# Antibody Fv variants against a Methanolobus B12-binding domain-containing protein

Target, the B12-binding domain-containing protein from Methanolobus: MTDPKLSCQDIIEMARHSIITLDDKEAEFAAQEALDAGLDPVDFIEKGFVEGMREIGDRFEEGKASLVQIFAASRIMDAGMNVLKPRLSKKDKGFCFFGNIAMNA

Starting Fv, numbered sequentially along each chain: VH: EVQLVQSGAEVKKPGASVKVSCKASGYSFDFLYDHWVRQAPGQGLEWIGYISPSEGTITYRRKFQGRVTMTADTSTSTVYMELSSLRSEDTAVYYCARSLGRQSALLYWGQGTLVTVSS VL: DVQVTQSPSSLSASVGDRVTITCRSSQSVEDIYGLEPLSWYLHKPGKAPQLLIYEASRLASGVPDRFSGSGSGTDFTLTISSLQPEDFATYYCQQTDSTPFTFGQGTKVEIK

This is the structural model for those sequences.
């Protein structure tokens, strides 16, 4: 296990980006980086993967994305979630959210 | 916190080659794109190309095709850019930079390596 | 190749001024996913460039919110709402939609 190299924000942005660009390998990588950095998996999912899904959903409502794209994006999220599954039922203290007072587990 | 550390300044004669290194400290090499950008005196930034060892891709700007070679040594987390058949107009500060996706912004930058080509 | 042109080439301003720099590309900077990979950088002599804005309007981590990006398609703008002493630098836009990933020619912001 190596020390974290990416900031918490960079990892979260990578997760968001992977959903928008339909990149399952990027999603898996971002999820693994989140685990290695000690991010809270639930918070990571919400700020990263779910935010990406929200952006695609917004584009769909504007007529700029298709249902096929949404379904494809959900498969990408599943890929990232499979990496996180061993940690989803646990509570961890995350240090990536030092600017967020609610970081205590 | 990510640090890209480049090799030191070089002075070369026309026709020679230079090889600049860029070492990433404190992290693994996966899923990253390593770009090279230069700035000649009095000029703007000029993109040269990128290498992604994990994706297995290398792309050079056409202007440098045939003179530039980018390689990576994953065991040392180091990327190299070699520029051959040097000309005086190749005098510049050469930067390595890293993006977290093929079309993503250049997020991390090395400190720059001055390469001077003079007769 | 996508050409990227900045305007103005240089400007003089005082601390506290609102500064606006434009970037125009020769073709639309929008990928098939609807992202606009247009970035803005700050560059000072002897220092590495610093990312300010990515995806046209997203603020990079650690960058003050006096910086903002806007625009779409071929026309993009960097705005500094209240110029600070540390903001005197050269600014570059870059498109990363298609290779080569071209930079604008730069805009030098100088002390009036």
């Amino acid at each position: 296990m190596t020390d974290p190299k990416l900031s918490c924000q960079d990892i979260i942005e990578m997760a968001r980006h992977s959903i928008i660009t339909l990149d399952d390998k990027e999603a898996e990588f971002a999820a693994q980086e989140a685990l290695d950095a000690g991010l809270d998996p639930v918070d990571f999912i919400e700020k990263g993967f779910v935010e990406g899904m929200r952006e695609i959903g917004d584009r769909f409502e504007e007529g700029k994305a298709s249902l096929v794209q949404i379904f494809a994006a959900s498969r990408i999220m599943d890929a990232g979630m499979n990496v996180l599954k061993p940690r989803l039922s646990k509570k961890d203290k995350g240090f990536c959210f030092f600017g967020n007072i609610a970081m205590n587990a | 916190e990510v640090q890209l550390v480049q090799s030191g300044a070089e002075v070369k004669k026309p026709g020679a080659s230079v090889k600049v290194s860029c070492k990433a400290s404190g992290y693994s090499f996966d899923f990253l794109y390593d770009h090279w950008v230069r700035q000649a005196p009095g000029q703007g930034l000029e993109w040269i190309g990128y290498i992604s060892p994990s994706e297995g891709t290398i792309t050079y700007r056409r202007k440098f095709q045939g003179r530039v070679t980018m390689t990576a040594d994953t065991s040392t987390s180091t990327v190299y850019m070699e520029l051959s058949s040097l000309r005086s107009e190749d005098t510049a500060v050469y930067y390595c930079a890293r993006s977290l996706g093929r079309q993503s912004a250049l997020l991390y930058w090395g400190q720059g390596t001055l390469v001077t080509v003079s007769s | 190749d996508v050409q990227v042109t900045q305007s103005p080439s240089s400007l003089s301003a005082s601390v506290g001024d609102r500064v606006t720099i434009t970037c125009r590309s020769s073709q639309s900077v929008e990928d098939i996913y609807g992202l606009e990979p247009l970035s803005w950088y700050l560059h000072k002599p002897g220092k590495a460039p610093q990312l300010l804005i990515y995806e046209a309007s997203r603020l990079a981590s650690g960058v003050p919110d006096r910086f903002s990006g806007s625009g779409s398609g071929t026309d993009f703008t960097l705005t500094i709402s209240s110029l600070q002493p540390e903001d005197f630098a050269t600014y570059y836009c870059q498109q990363t939609d298609s290779t080569p990933f071209t930079f604008g020619q730069g805009t030098k912001v100088e002390i009036k």

All structures and binding outcomes here are computed by a model, not measured.

## Design 1: VH D30G and VL D97V

VH D30 in CDR-H1 rests against target F29, while VL D97 in CDR-L3 has no stable contact. The variant is predicted to bind more tightly than the start and becomes the running best. G30 only grazes F29, and V97 finds no partner. Removing a charge beside an aromatic ring may help, but the two swaps cannot be separated.

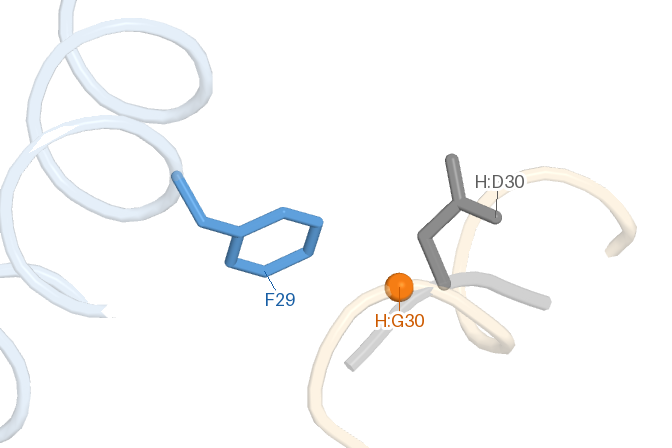
VH D30G beside target F29, with the old side chain gray, the new one orange and target residues blue. The close-ups each come from a single predicted structure, whose polar contacts are dashed; the text counts only contacts that most of the models share.

## Design 2: VL E55D and VL S61A

In CDR-L2, VL E55 forms a salt bridge with target R16, and S61 brushes target Q9. Much weaker binding is expected, so neither swap stays. A61 packs against Q9, but D55 loses the bridge and sits near target E13, whose own bridge to VL R58 disappears. The VL Y33 backbone also loses its hydrogen bond to target R59. The shorter acid plausibly trades attraction for repulsion.

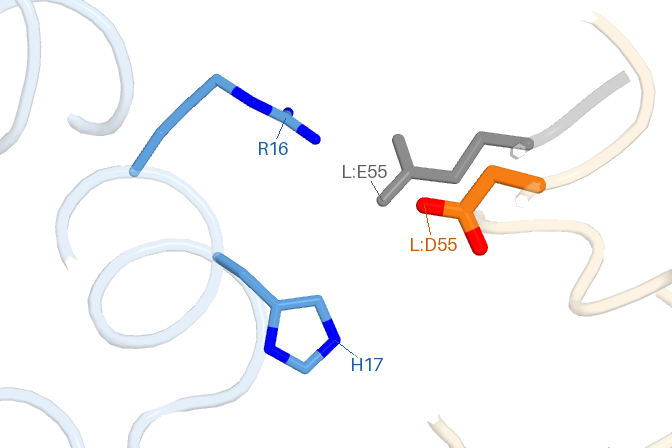
VL E55D with target R16 and H17.

## Design 3: VL Y54F and VL E55F

Framework residue VL Y54 packs against and hydrogen-bonds to target E13, while VL E55 pairs with target R16. The predicted consequence is a large loss of binding, and the running best stands. No reliable pose emerges. Phenylalanine can make neither polar interaction, which probably suits this charged patch poorly.

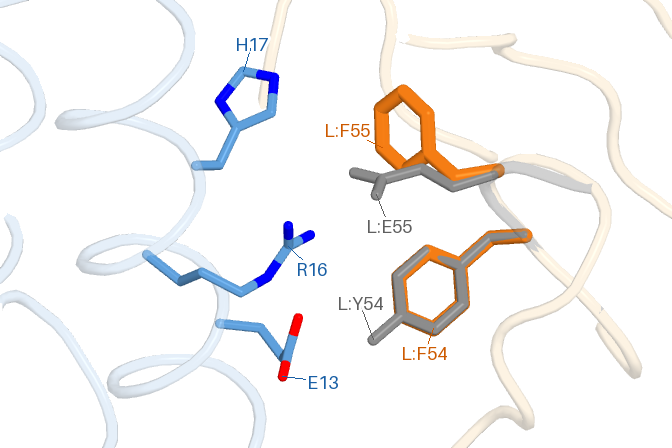
VL Y54F and E55F laid onto the earlier pose, with target E13, R16 and H17.

## Design 4: VH Y27L

VH Y27 in CDR-H1 lightly touches target P4, K5, L6, F29 and E33. Against the running best, predicted binding is about equivalent, and Y27 stays. L27 skims P4 and K5, and VL S61 gains a hydrogen bond to target Q9. Such glancing contacts seem not to need a ring.

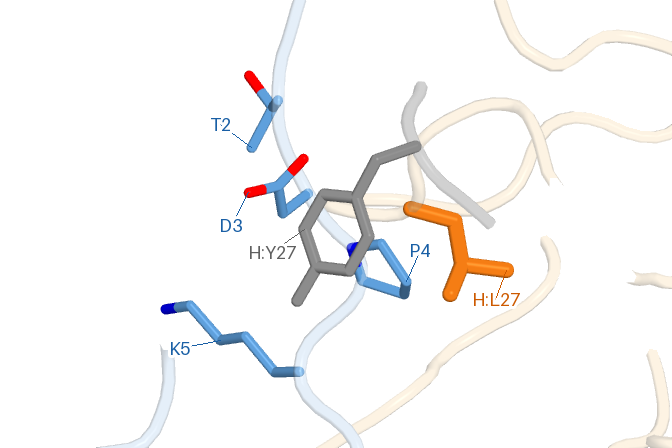
VH Y27L with target T2, D3, P4 and K5, the old binder laid onto the new pose.

## Design 5: VH R102S and VH L107E

In CDR-H3, VH R102 has no stable contact and L107 grazes target D10. This variant comes out as a weaker predicted binder and is dropped. S102 has no partner, E107 puts a negative charge near D10, and VH Y108 loses its packing against target L6. Repulsion is a likely contributor.

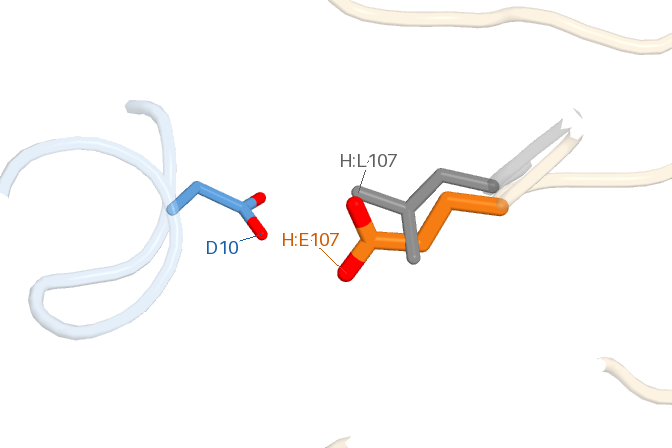
VH L107E with target D10.

## Design 6: VH F31I and VL L35T

VH F31 in CDR-H1 lies against target K25, E26 and F29, and VL L35 in CDR-L1 against target I20. Computed binding is far weaker, so both swaps are discarded. The model cannot place the variant with confidence. Shrinking two hydrophobic contacts at once may cost too much packing.

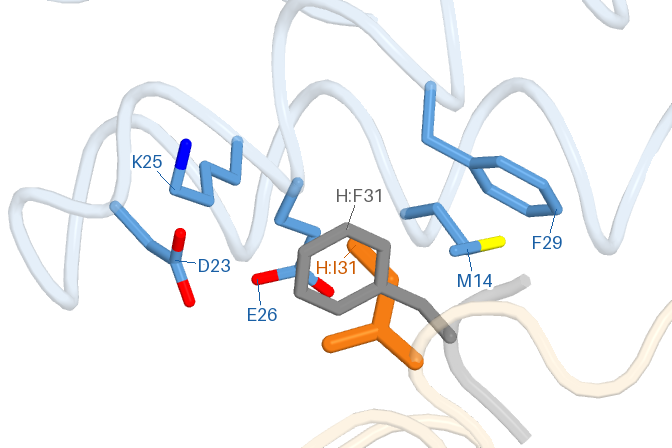
VH F31I with target M14, D23, K25, E26 and F29.

## Design 7: VH F31Y and VL L35Y

The same two packing residues now become tyrosines. The variant is predicted to bind about as well as the running best and is not kept. Y31 retains its packing and hydrogen-bonds to target D23. Y35 hydrogen-bonds to target H17 and packs against H17, I20 and T21, and VH R102 gains contacts too. However, VH Y108 leaves target L6 and VL R58 loses its bridge to target E13, so gains and losses may cancel.

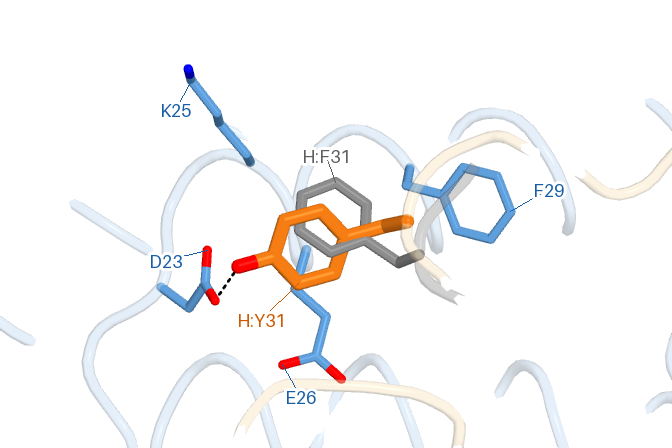
VH F31Y with target D23, K25, E26 and F29.

## Design 8: VL G34D

VL G34 in CDR-L1 just reaches target R59. Much weaker binding is expected of the aspartate variant, and glycine stays. There is no dependable pose to explain why, despite the nearby positive charge. The loop may need glycine's small size or backbone freedom.

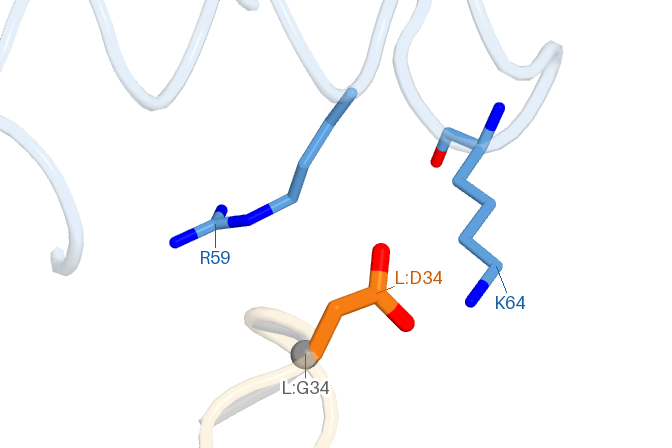
VL G34D with target R59 and K64.

## Design 9: VL Y54W

VL Y54 offers target E13 both packing and a hydrogen bond. The modelled effect of the swap is a large loss of binding, so tyrosine remains. W54 still packs against E13 but makes no hydrogen bond. The hydroxyl probably matters, consistent with design 3, although tryptophan's bulk may also hurt.

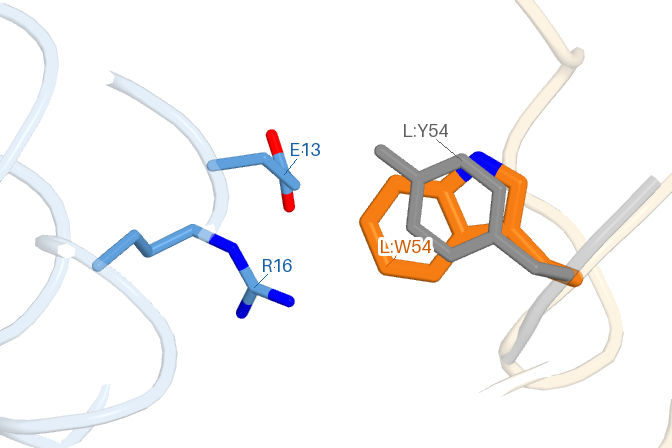
VL Y54W with target E13 and R16.

## Design 10: VH S54R

VH S54 in CDR-H2 makes no lasting contact. Compared with the running best, predicted binding is stronger, and the swap carries forward. R54 forms a salt bridge with target D23. Its long, positive side chain apparently reaches an acid that serine cannot.

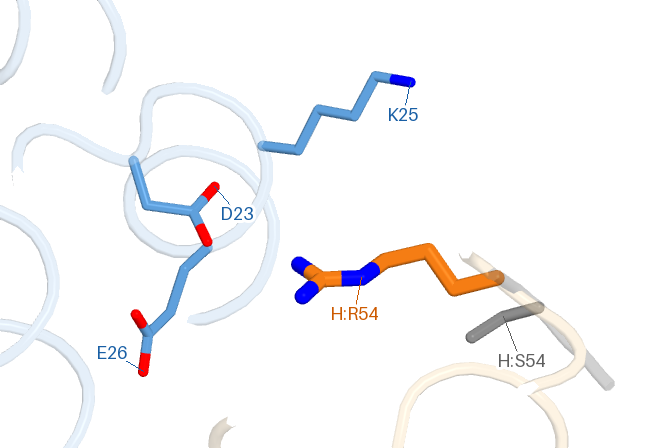
VH S54R with target D23, K25 and E26.

## Design 11: VH R54E and VL G34Y

VH R54 bridges to target D23, and VL G34 brushes target R59. The upshot is weaker predicted binding, and neither swap is kept. E54 has no stable partner, while Y34 packs against and hydrogen-bonds to target R59 and K64. VH F31 and L100 add packing, and VH R102 takes over the D23 bridge. These gains seem not to offset the charge reversal, the loss of glycine, or both.

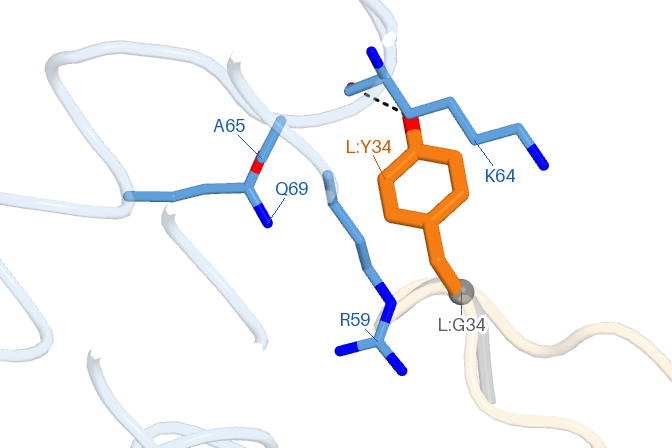
VL G34Y with target R59, K64, A65 and Q69.

## Design 12: VH F31I and VL G34V

VH F31 covers target K25, E26 and F29, and VL G34 sits at the edge of target R59. The computation gives far weaker binding, leaving the running best unchanged. The pose shifts: I31 loses stable contact, while V34 meets target I56, R59 and Q69. New polar contacts form elsewhere, but VL Y33 loses its packing with target I20 and its hydrogen bond to T21, and VH Y108 leaves target L6. Either swap could drive the shift.

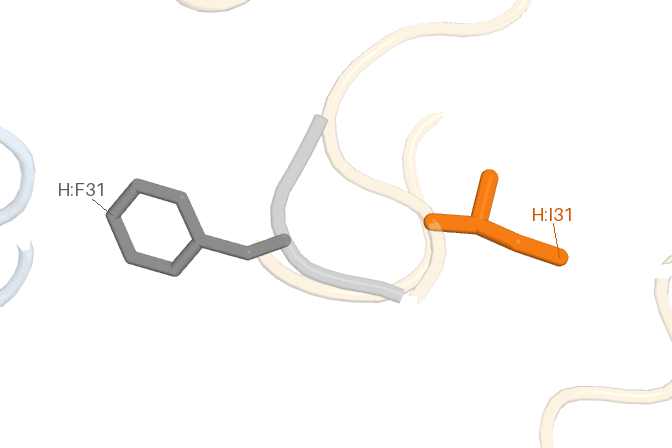
VH F31I, the old binder laid onto the new pose, with no target residue close enough to draw.

## Design 13: VH F31R

This swap alone replaces the VH ring lying against target K25, E26 and F29. The variant is predicted to bind less tightly, so F31 stays. R31 keeps only the K25 packing and bridges to target D23, while VH R54 loses that bridge. The design apparently gives up aromatic packing for a charge pair it already has.

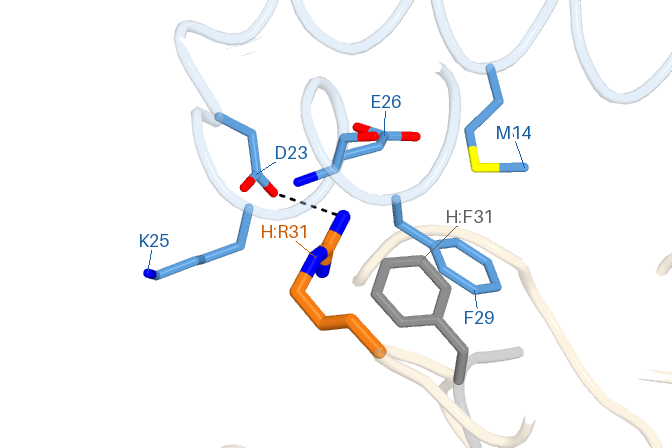
VH F31R with target M14, D23, K25, E26 and F29.

## Design 14: VH L107T and VL A60R

In the running best, VH L107 packs against target D10, and VL A60 in CDR-L2 has no stable contact. Stronger binding is expected, and both swaps carry forward. R60 forms a salt bridge with D10, which T107 only grazes. The bridge plausibly helps, perhaps with threonine making room, but neither swap is tested alone.

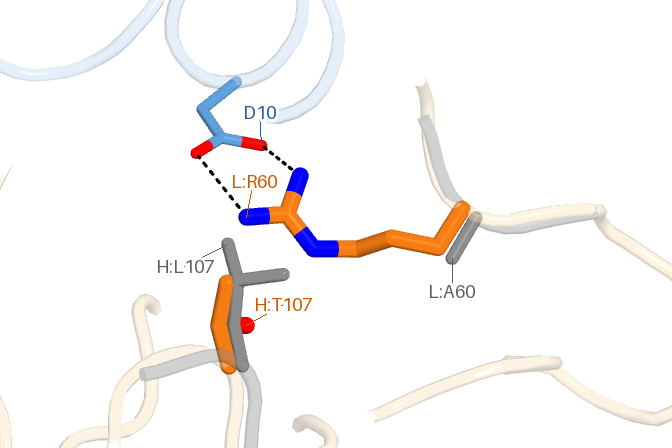
VH L107T and VL A60R with target D10.

## Design 15: VL Y33F and VL T99L

VL Y33 in CDR-L1 packs against target I20, T21 and L22, hydrogen-bonds to the T21 backbone, and reaches target R59 through its own backbone. VL T99 in CDR-L3 has no stable contact. The swaps make little difference to predicted binding and are set aside. F33 keeps the packing without either hydrogen bond, and L99 remains unengaged. The ring appears to matter more than its hydroxyl.

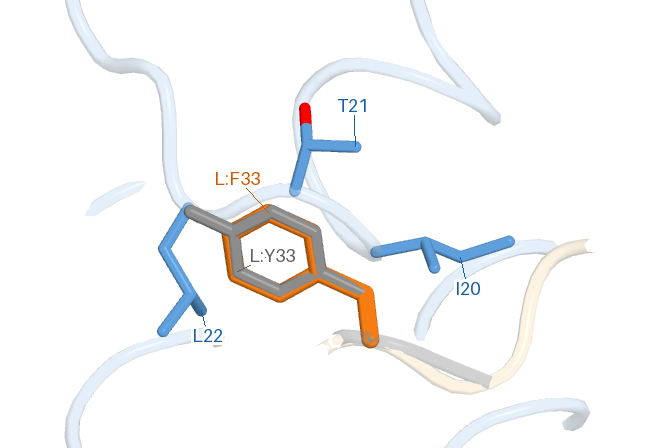
VL Y33F with target I20, T21 and L22.

## Design 16: VH T107N and VH Y108H

In CDR-H3, VH T107 grazes target D10, while Y108 hydrogen-bonds to D10 and packs against target L6. Relative to the running best, predicted binding is weaker, and both swaps are dropped. N107 gains a hydrogen bond to D10, but H108 merely brushes it and no longer packs against L6. VL R60 also loses its D10 bridge. One new bond probably cannot repay these losses.

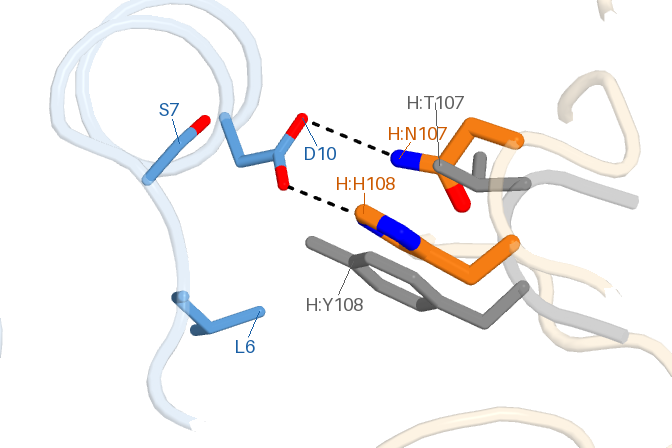
VH T107N and Y108H with target L6, S7 and D10.

## Final design: VH D30G, S54R and L107T with VL A60R and D97V

Design 14 is the overall best, with a confidently modelled interface and far stronger predicted binding than the start.

Final sequence: VH: EVQLVQSGAEVKKPGASVKVSCKASGYSFGFLYDHWVRQAPGQGLEWIGYISPREGTITYRRKFQGRVTMTADTSTSTVYMELSSLRSEDTAVYYCARSLGRQSALTYWGQGTLVTVSS VL: DVQVTQSPSSLSASVGDRVTITCRSSQSVEDIYGLEPLSWYLHKPGKAPQLLIYEASRLRSGVPDRFSGSGSGTDFTLTISSLQPEDFATYYCQQTVSTPFTFGQGTKVEIK

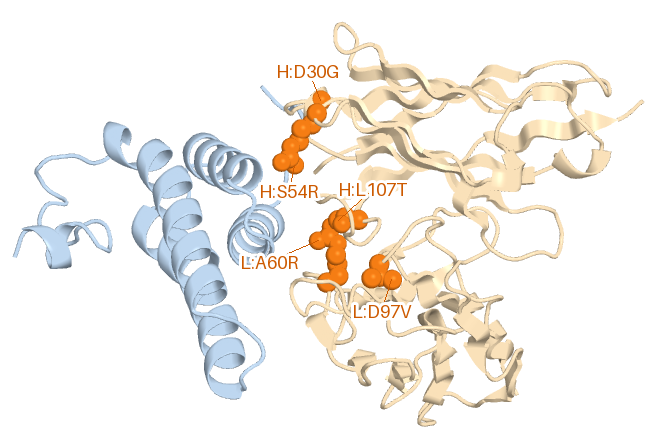
The final complex, with the target pale blue, the binder pale orange and side chains that differ from the start as orange spheres.

## What this target wants from a binder

The predictions favor long, complementary charges: arginine at VH 54 for target D23, arginine at VL 60 (alongside VH T107) for target D10, and glutamate at VL 55 for target R16. Target E13 is best served by tyrosine at VL 54, supported by VL R58.

They also favor aromatic rings at VH 31 against target K25, E26 and F29, at VL 33 against target I20 to L22, and, as tyrosine, at VH 108 against target L6 and D10. Leucine or tyrosine at VL 35 covers target I20. Much of this packing evidence comes from paired swaps.

The predictions argue against replacing VL G34, placing acids beside target D10 or E13, and adding a second arginine that competes for target D23. Extra contacts tend not to help when they displace existing ones.